# Reading a minibinder's interface with ribonuclease H

The target is ribonuclease H from Rhizobiaceae: MTDIFQVYTDGSFDATSRSGGWAIVAFKGDVQIHVASGTTIGSSNNSFEVLSVMRAASWLEAEATGMAAVIWTDSAHVVEGCRRWRFMWRGNGWKRVRSNPHERRRPIPDADVWRELDTLLEHNPLIAIQLCKGHSGISGNEQADAAARSALGLG

The starting binder is an 87-residue minibinder: GSEYKILFDKIIKKVVKEANQEIEKLKKEGTVSYNEVVNVVTKKFDEGEKIVKNSDVDDPELLKEFFIKLFDKLMDILDEFEEEIER

This is the structural model for those sequences.
Amino acid sequence: MTDIFQVYTDGSFDATSRSGGWAIVAFKGDVQIHVASGTTIGSSNNSFEVLSVMRAASWLEAEATGMAAVIWTDSAHVVEGCRRWRFMWRGNGWKRVRSNPHERRRPIPDADVWRELDTLLEHNPLIAIQLCKGHSGISGNEQADAAARSALGLG
Amino acid sequence: GSEYKILFDKIIKKVVKEANQEIEKLKKEGTVSYNEVVNVVTKKFDEGEKIVKNSDVDDPELLKEFFIKLFDKLMDILDEFEEEIER
Repeated sequence: MTDIFQVYTDGSFDATSRSGGWAIVAFKGDVQIHVASGTTIGSSNNSFEVLSVMRAASWLEAEATGMAAVIWTDSAHVVEGCRRWRFMWRGNGWKRVRSNPHERRRPIPDADVWRELDTLLEHNPLIAIQLCKGHSGISGNEQADAAARSALGLG
Repeated sequence: GSEYKILFDKIIKKVVKEANQEIEKLKKEGTVSYNEVVNVVTKKFDEGEKIVKNSDVDDPELLKEFFIKLFDKLMDILDEFEEEIER
């Protein structure tokens, strides 16, 4: 298998408008084969980083089911969430992990997005989530960043 | 028993203190990114895990309690920092 899918992701958030953008740019080998982006109301930059990775995983399930793929993100939060934290959150009903059982347990930030991403990753075990440094000169990351910013009108 | 709970609480307090100290050192050196704080928290979770794995504890319920407390305390650090940078 000489050509694998690579999907670059990025998210952007404007605290003033409370709106954010997400983008994905997909490659097969060196060839760009897909670009998608969107906007919605959200809560933080981290929300849109997670959303962009969920959108990438969703696209891969639809278009590359069962195939090896890498999703690139510049968010350590998303990488660690996918690598380790989602299993703890899943075991705790997607709520804050608390040592005191009498403490009120609220949903984790972006619980619905994490739950969907978890489902997609369980269905597609050949998807790897990898850390990519932002502004590294890697063309796919730069294109995803530009697409996410453009969706918000940030240039 | 109870001696392991005391040990676990000491380990968690040490690891959390070290995480906060490392974050404060990074703040003194310049602007701290959220990714850097995630890396500190991840490293300290791994250190706590290694300490417990090197212990003689084989009680699954005590181990579960340790990881719940450790995860909870380290996630508080991330939550506090996220609130700080979004102000």

The target site includes helical residues N46, A76, H77, E80, R84, W85, M88 and W89, loop residues S44, R96, V97 and P109, and F13 on a strand. The binder faces it with its second helix (mutated here at positions 34 to 49) and its third (65 to 86).

All structures are predicted, and all effects are computed from their interfaces rather than measured. Each mutant is made from, and compared with, the working design, the best so far.

## 1. Positions 45, 72 and 82

Q: Binder F45 rests against target R84 and M88, D72 touches V97, and E82 hydrogen-bonds to N46. What follows from F to D at position 45, D to A at 72 and E to I at 82?

A: The mutant ranks far lower, with no reliable placement on the target. Losing an aromatic surface and a hydrogen bond together may be too much.

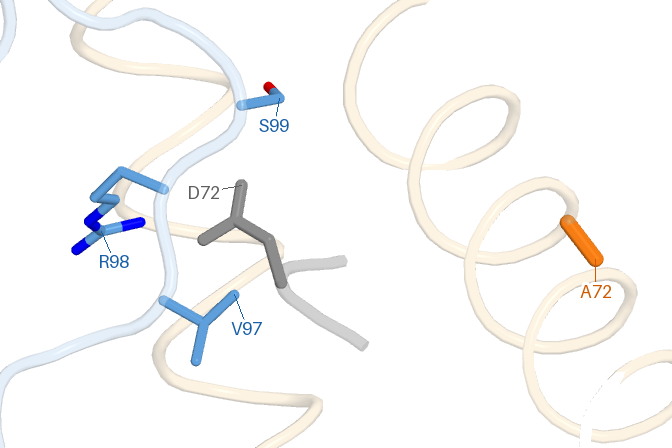
D to A at 72, overlaid on the earlier pose near target V97, R98 and S99, with old side chains gray, new ones orange and target residues blue. Here and below, any dashes link polar atoms that lie close in one sampled model; the text goes by what most predictions agree on, which may be fewer bonds.

## 2. Positions 69 and 71

Q: Binder K69 has no consistent contact, while F71 nestles among target W85, M88, W89 and V97. How do K to Q at position 69 and F to Y at 71 fare?

A: Computed binding hardly moves, so neither is kept. Binder Q69 reaches target S99 and Y71 hydrogen-bonds to W89, but packing lost elsewhere may offset these gains.

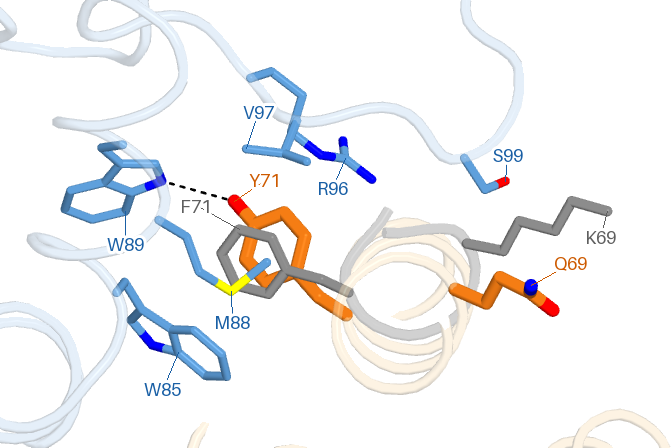
F to Y at 71 and K to Q at 69, with target W85, M88, W89 and S99.

## 3. Positions 71 and 72

Q: Binder F71 lies in that greasy patch, and D72 touches target V97. What about F to K at position 71 and D to K at 72?

A: Predicted binding is much weaker, and the pose is uncertain. Positive charges plausibly suit neither the patch nor the target's nearby R96 and R98.

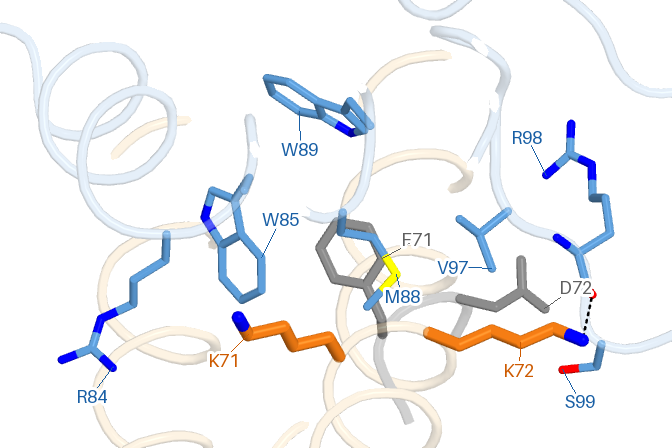
F to K at 71 and D to K at 72, near target W85, W89, V97 and R98.

## 4. Positions 34 and 35

Q: Binder Y34 touches target N46 and H77, and N35 hydrogen-bonds to the backbone of D74 and A76. What comes of Y to H at position 34 and N to K at 35?

A: This pair comes out far behind in the prediction. Binder H34 keeps only target H77, and K35 touches A76 without the backbone bonds. The short amide of asparagine may be hard to replace, though either mutation could be responsible.

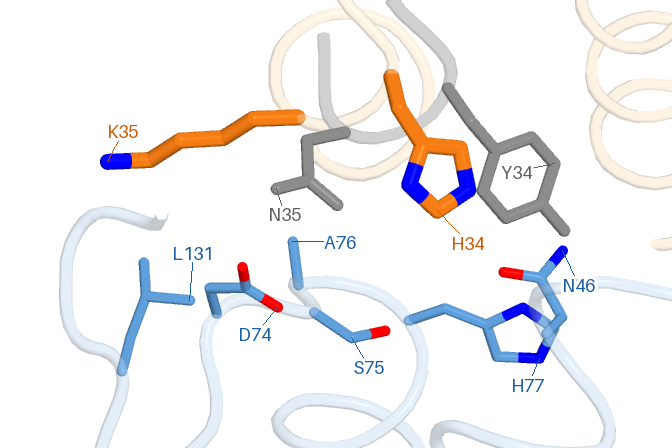
Y to H at 34 and N to K at 35, with target N46, D74, A76 and H77.

## 5. Positions 49, 75 and 86

Q: Binder E49 has no regular partner, M75 leans on target W85, and E86 grazes S43, S44 and N45. What happens with E to F at position 49, M to Q at 75 and E to S at 86?

A: Computed binding goes up, and all three enter the working design. Binder Q75 only brushes target W85, W89 and R96, while F49 and S86 make no lasting contact. The gain may be indirect: binder D72 now forms a salt bridge with target R96, and E82 hydrogen-bonds to S44.

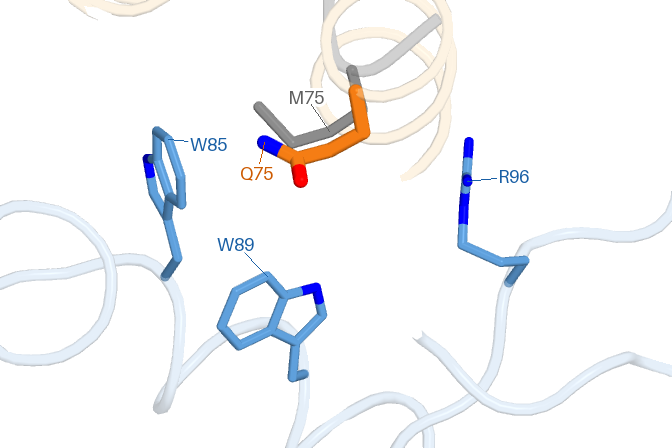
M to Q at 75, with target W85, W89 and R96.

## 6. Positions 79 and 82

Q: Binder D79 forms a salt bridge with target R96, and E82 hydrogen-bonds to S44 and N46. Where do D to S at position 79 and E to D at 82 lead?

A: The mutant ranks higher, and both carry forward. Binder S79 gives up the bridge and skims target P109, while D82 bonds to S44 and the N46 backbone. The shorter acid may draw the helix closer, since binder S86 now meets target F13, S44 and the N45 backbone.

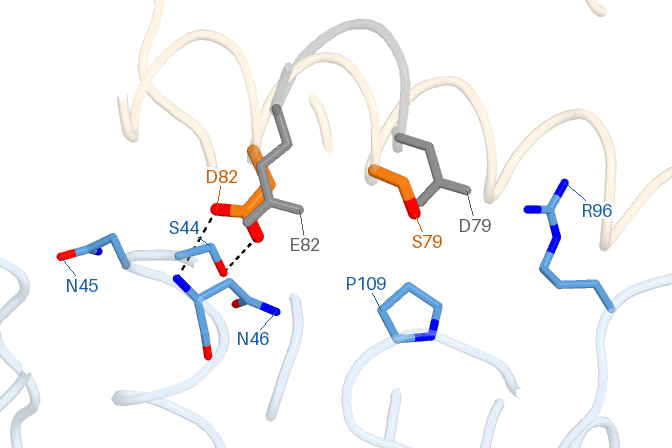
E to D at 82 and D to S at 79, with target S44, N46, R96 and P109.

## 7. Positions 67 and 72

Q: Binder F67 grazes target M88, while D72 pairs with R96 and bonds to the V97 backbone. What do F to Y at position 67 and D to K at 72 do?

A: Computed binding goes down sharply, leaving no trustworthy pose. Lysine facing target R96 would turn attraction into repulsion, a likely cause, although it is never tested alone.

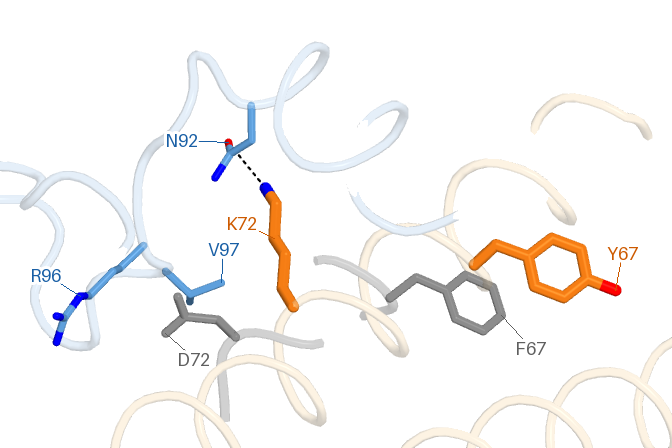
D to K at 72 and F to Y at 67, near target N92, R96 and V97.

## 8. Positions 34 and 42

Q: Binder Y34 contacts target N46 and H77, and T42 only skirts E80, R84 and W85. How do Y to M at position 34 and T to K at 42 compare?

A: They come out ahead in the prediction and join the working design. Binder M34 retains target N46, K42 forms a salt bridge with E80, and F45 regains R84. A longer reach at 42 may help, but credit cannot be divided.

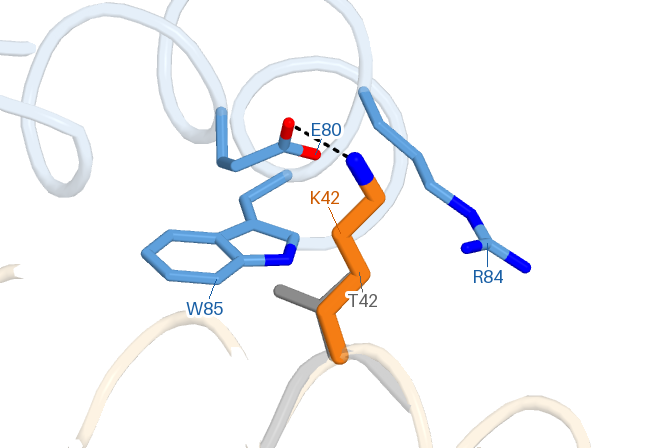
T to K at 42, with target E80, R84 and W85.

## 9. Positions 72 and 79

Q: Binder D72 engages target R96 and V97, and S79 lightly meets P109. What results from D to N at position 72 and S to D at 79?

A: The ranking is about level, and the working design stands. Binder N72 keeps only its packing against target V97, while D79 pairs with R96. One acid may be standing in for the other.

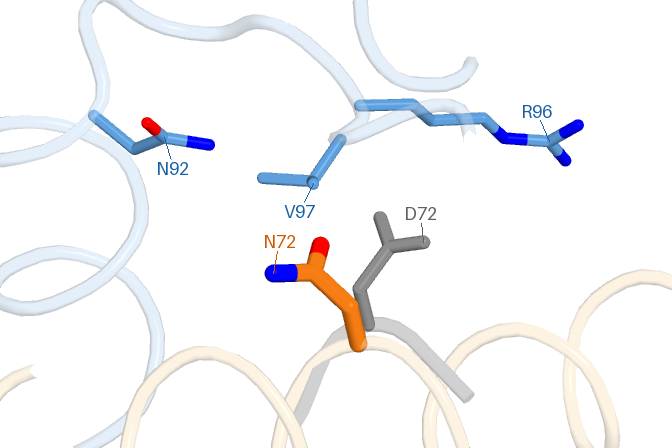
D to N at 72, with target N92, R96 and V97.

## 10. Positions 78 and 79

Q: Binder L78 sits against target W85, with S79 at the edge of P109. What about L to I at position 78 and S to D at 79?

A: Predicted binding is essentially unchanged, and neither is adopted. Binder I78 preserves the W85 contact, and D79 bridges to target R96. That bridge may add little because binder D72 and D76 can already serve this arginine.

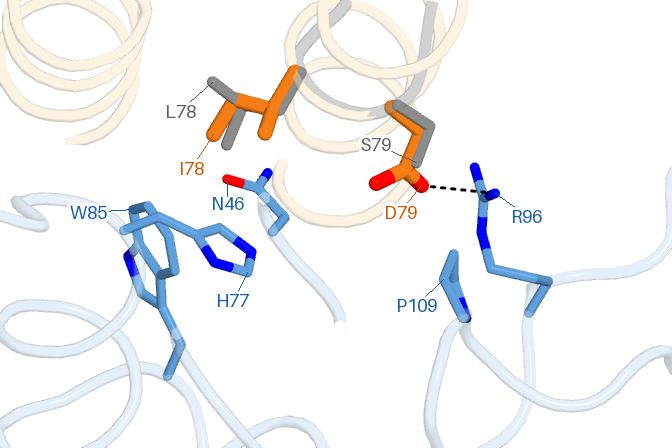
L to I at 78 and S to D at 79, with target W85, R96 and P109.

## 11. Positions 45 and 65

Q: Binder F45 covers target R84 and M88, while E65 has no stable contact. What follows from F to L at position 45 and E to F at 65?

A: The mutant ranks about the same and is set aside. Binder L45 just brushes target R84 and W85, and F65 finds no partner. The contacts do not explain why lighter packing costs so little.

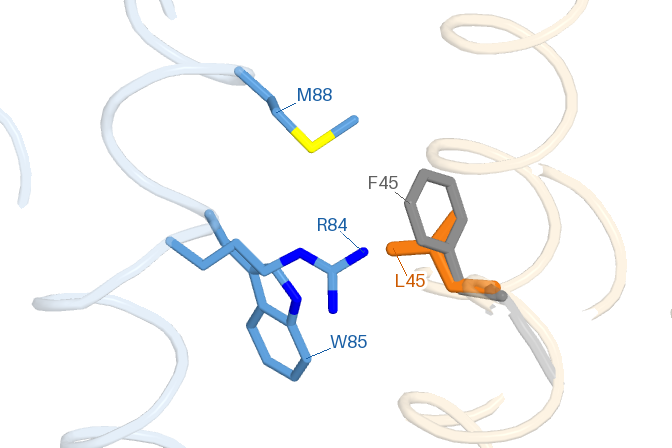
F to L at 45, with target R84, W85 and M88.

## 12. Positions 78 and 79

Q: Binder L78 still touches target W85, and S79 grazes P109. How do L to F at position 78 and S to T at 79 fare?

A: The pair is computed to be neutral, so the working design stays. Binder F78 meets target N46 and H77 instead, and T79 rests on P109. Binder V41 and K42 now touch W85, perhaps compensating.

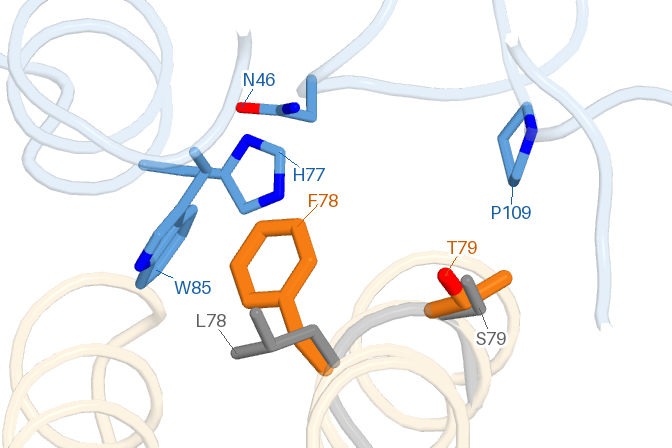
L to F at 78 and S to T at 79, with target N46, H77, W85 and P109.

## 13. Positions 71 and 76

Q: Binder F71 contacts target W85, M88 and W89, and D76 pairs with R96. What happens with F to I at position 71 and D to M at 76?

A: The prediction is a near tie, and neither is retained. Binder I71 holds the same partners, suggesting that a ring is optional. M76 loses the bridge to target R96, which binder D72 may cover.

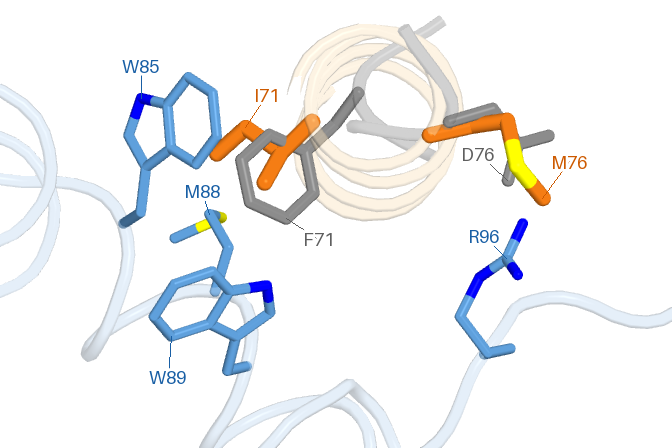
F to I at 71 and D to M at 76, with target W85, M88, W89 and R96.

## 14. Positions 42 and 71

Q: Binder K42 pairs with target E80, and F71 lies against W85, M88 and W89. What comes of K to E at position 42 and F to Q at 71?

A: Computed binding holds roughly steady, and both are left behind. Binder E42 sits near the like-charged target E80 but bridges to R83 and R84, so this mixed surface seems to accept either charge. Binder Q71 keeps the packing and bonds to the target's W85 backbone.

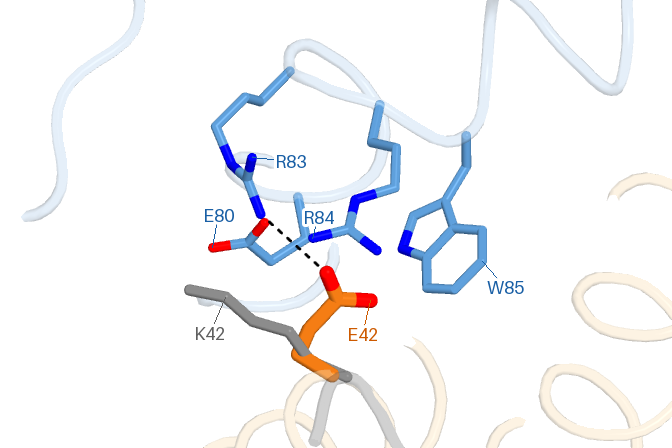
K to E at 42, with target E80, R83, R84 and W85.

## 15. Positions 82 and 86

Q: Binder D82 bonds to target S44 and the N46 backbone, while S86 touches F13 and S44 and bonds to the N45 backbone. What do D to N at position 82 and S to N at 86 do?

A: The pair is computed to be strongly unfavorable, has no dependable pose and is dropped. Removing the charge at 82 may weaken its hydrogen bonds, or the larger residue at 86 may crowd the target loop.

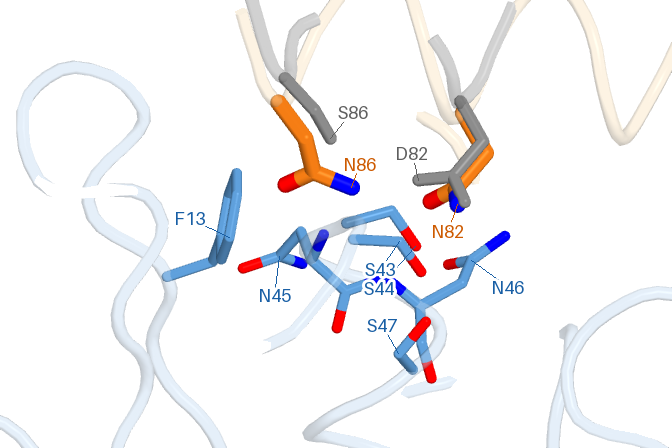
D to N at 82 and S to N at 86, overlaid on the earlier pose near target F13, S44, N45 and N46.

## The resulting design

Mutant 8, which includes the mutations of mutants 5 and 6, is best overall. It ranks far higher than the start, with a confidently predicted interface.

Its sequence is: GSEYKILFDKIIKKVVKEANQEIEKLKKEGTVSMNEVVNVVKKKFDEGFKIVKNSDVDDPELLKEFFIKLFDKLQDILSEFDEEISR

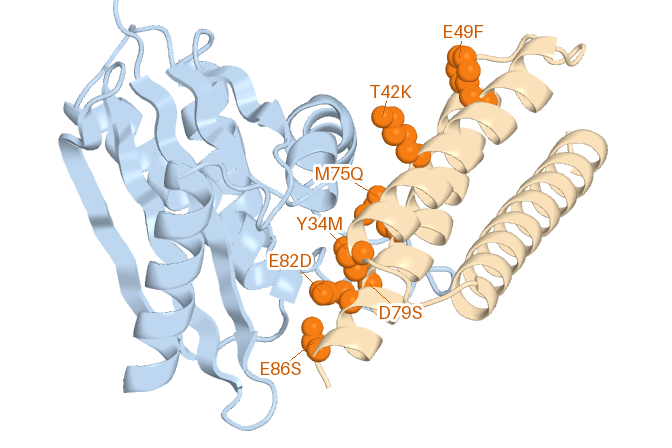
The whole final complex, with the target pale blue, the binder pale orange and side chains that differ from the start as orange spheres.

## What this target wants

Because mutations came in groups, these preferences are inferences. At the center, the predictions favor uncharged packing against target W85 and its neighbors, from binder positions 38, 45, 71 and 78. There is latitude: F or L at 45, F, Y, I or Q at 71, and L, I or F at 78.

Around that center they favor polar anchors. Binder N35 bonds to the target's D74 and A76 backbone, and D82 with a small S86 fits against target residues 44 to 46, with binder M34 also touching N46. A long charged side chain suits binder position 42, and D46 pairs with target R84. Target R96 wants acidic company, supplied by binder D72 and D76, with little gained from another acid at 79.

The predictions argue against combinations that put lysine at binder position 35, 71 or 72, strip the side chains' packing and bonding at 45, 72 and 82 together, or place asparagine at both 82 and 86.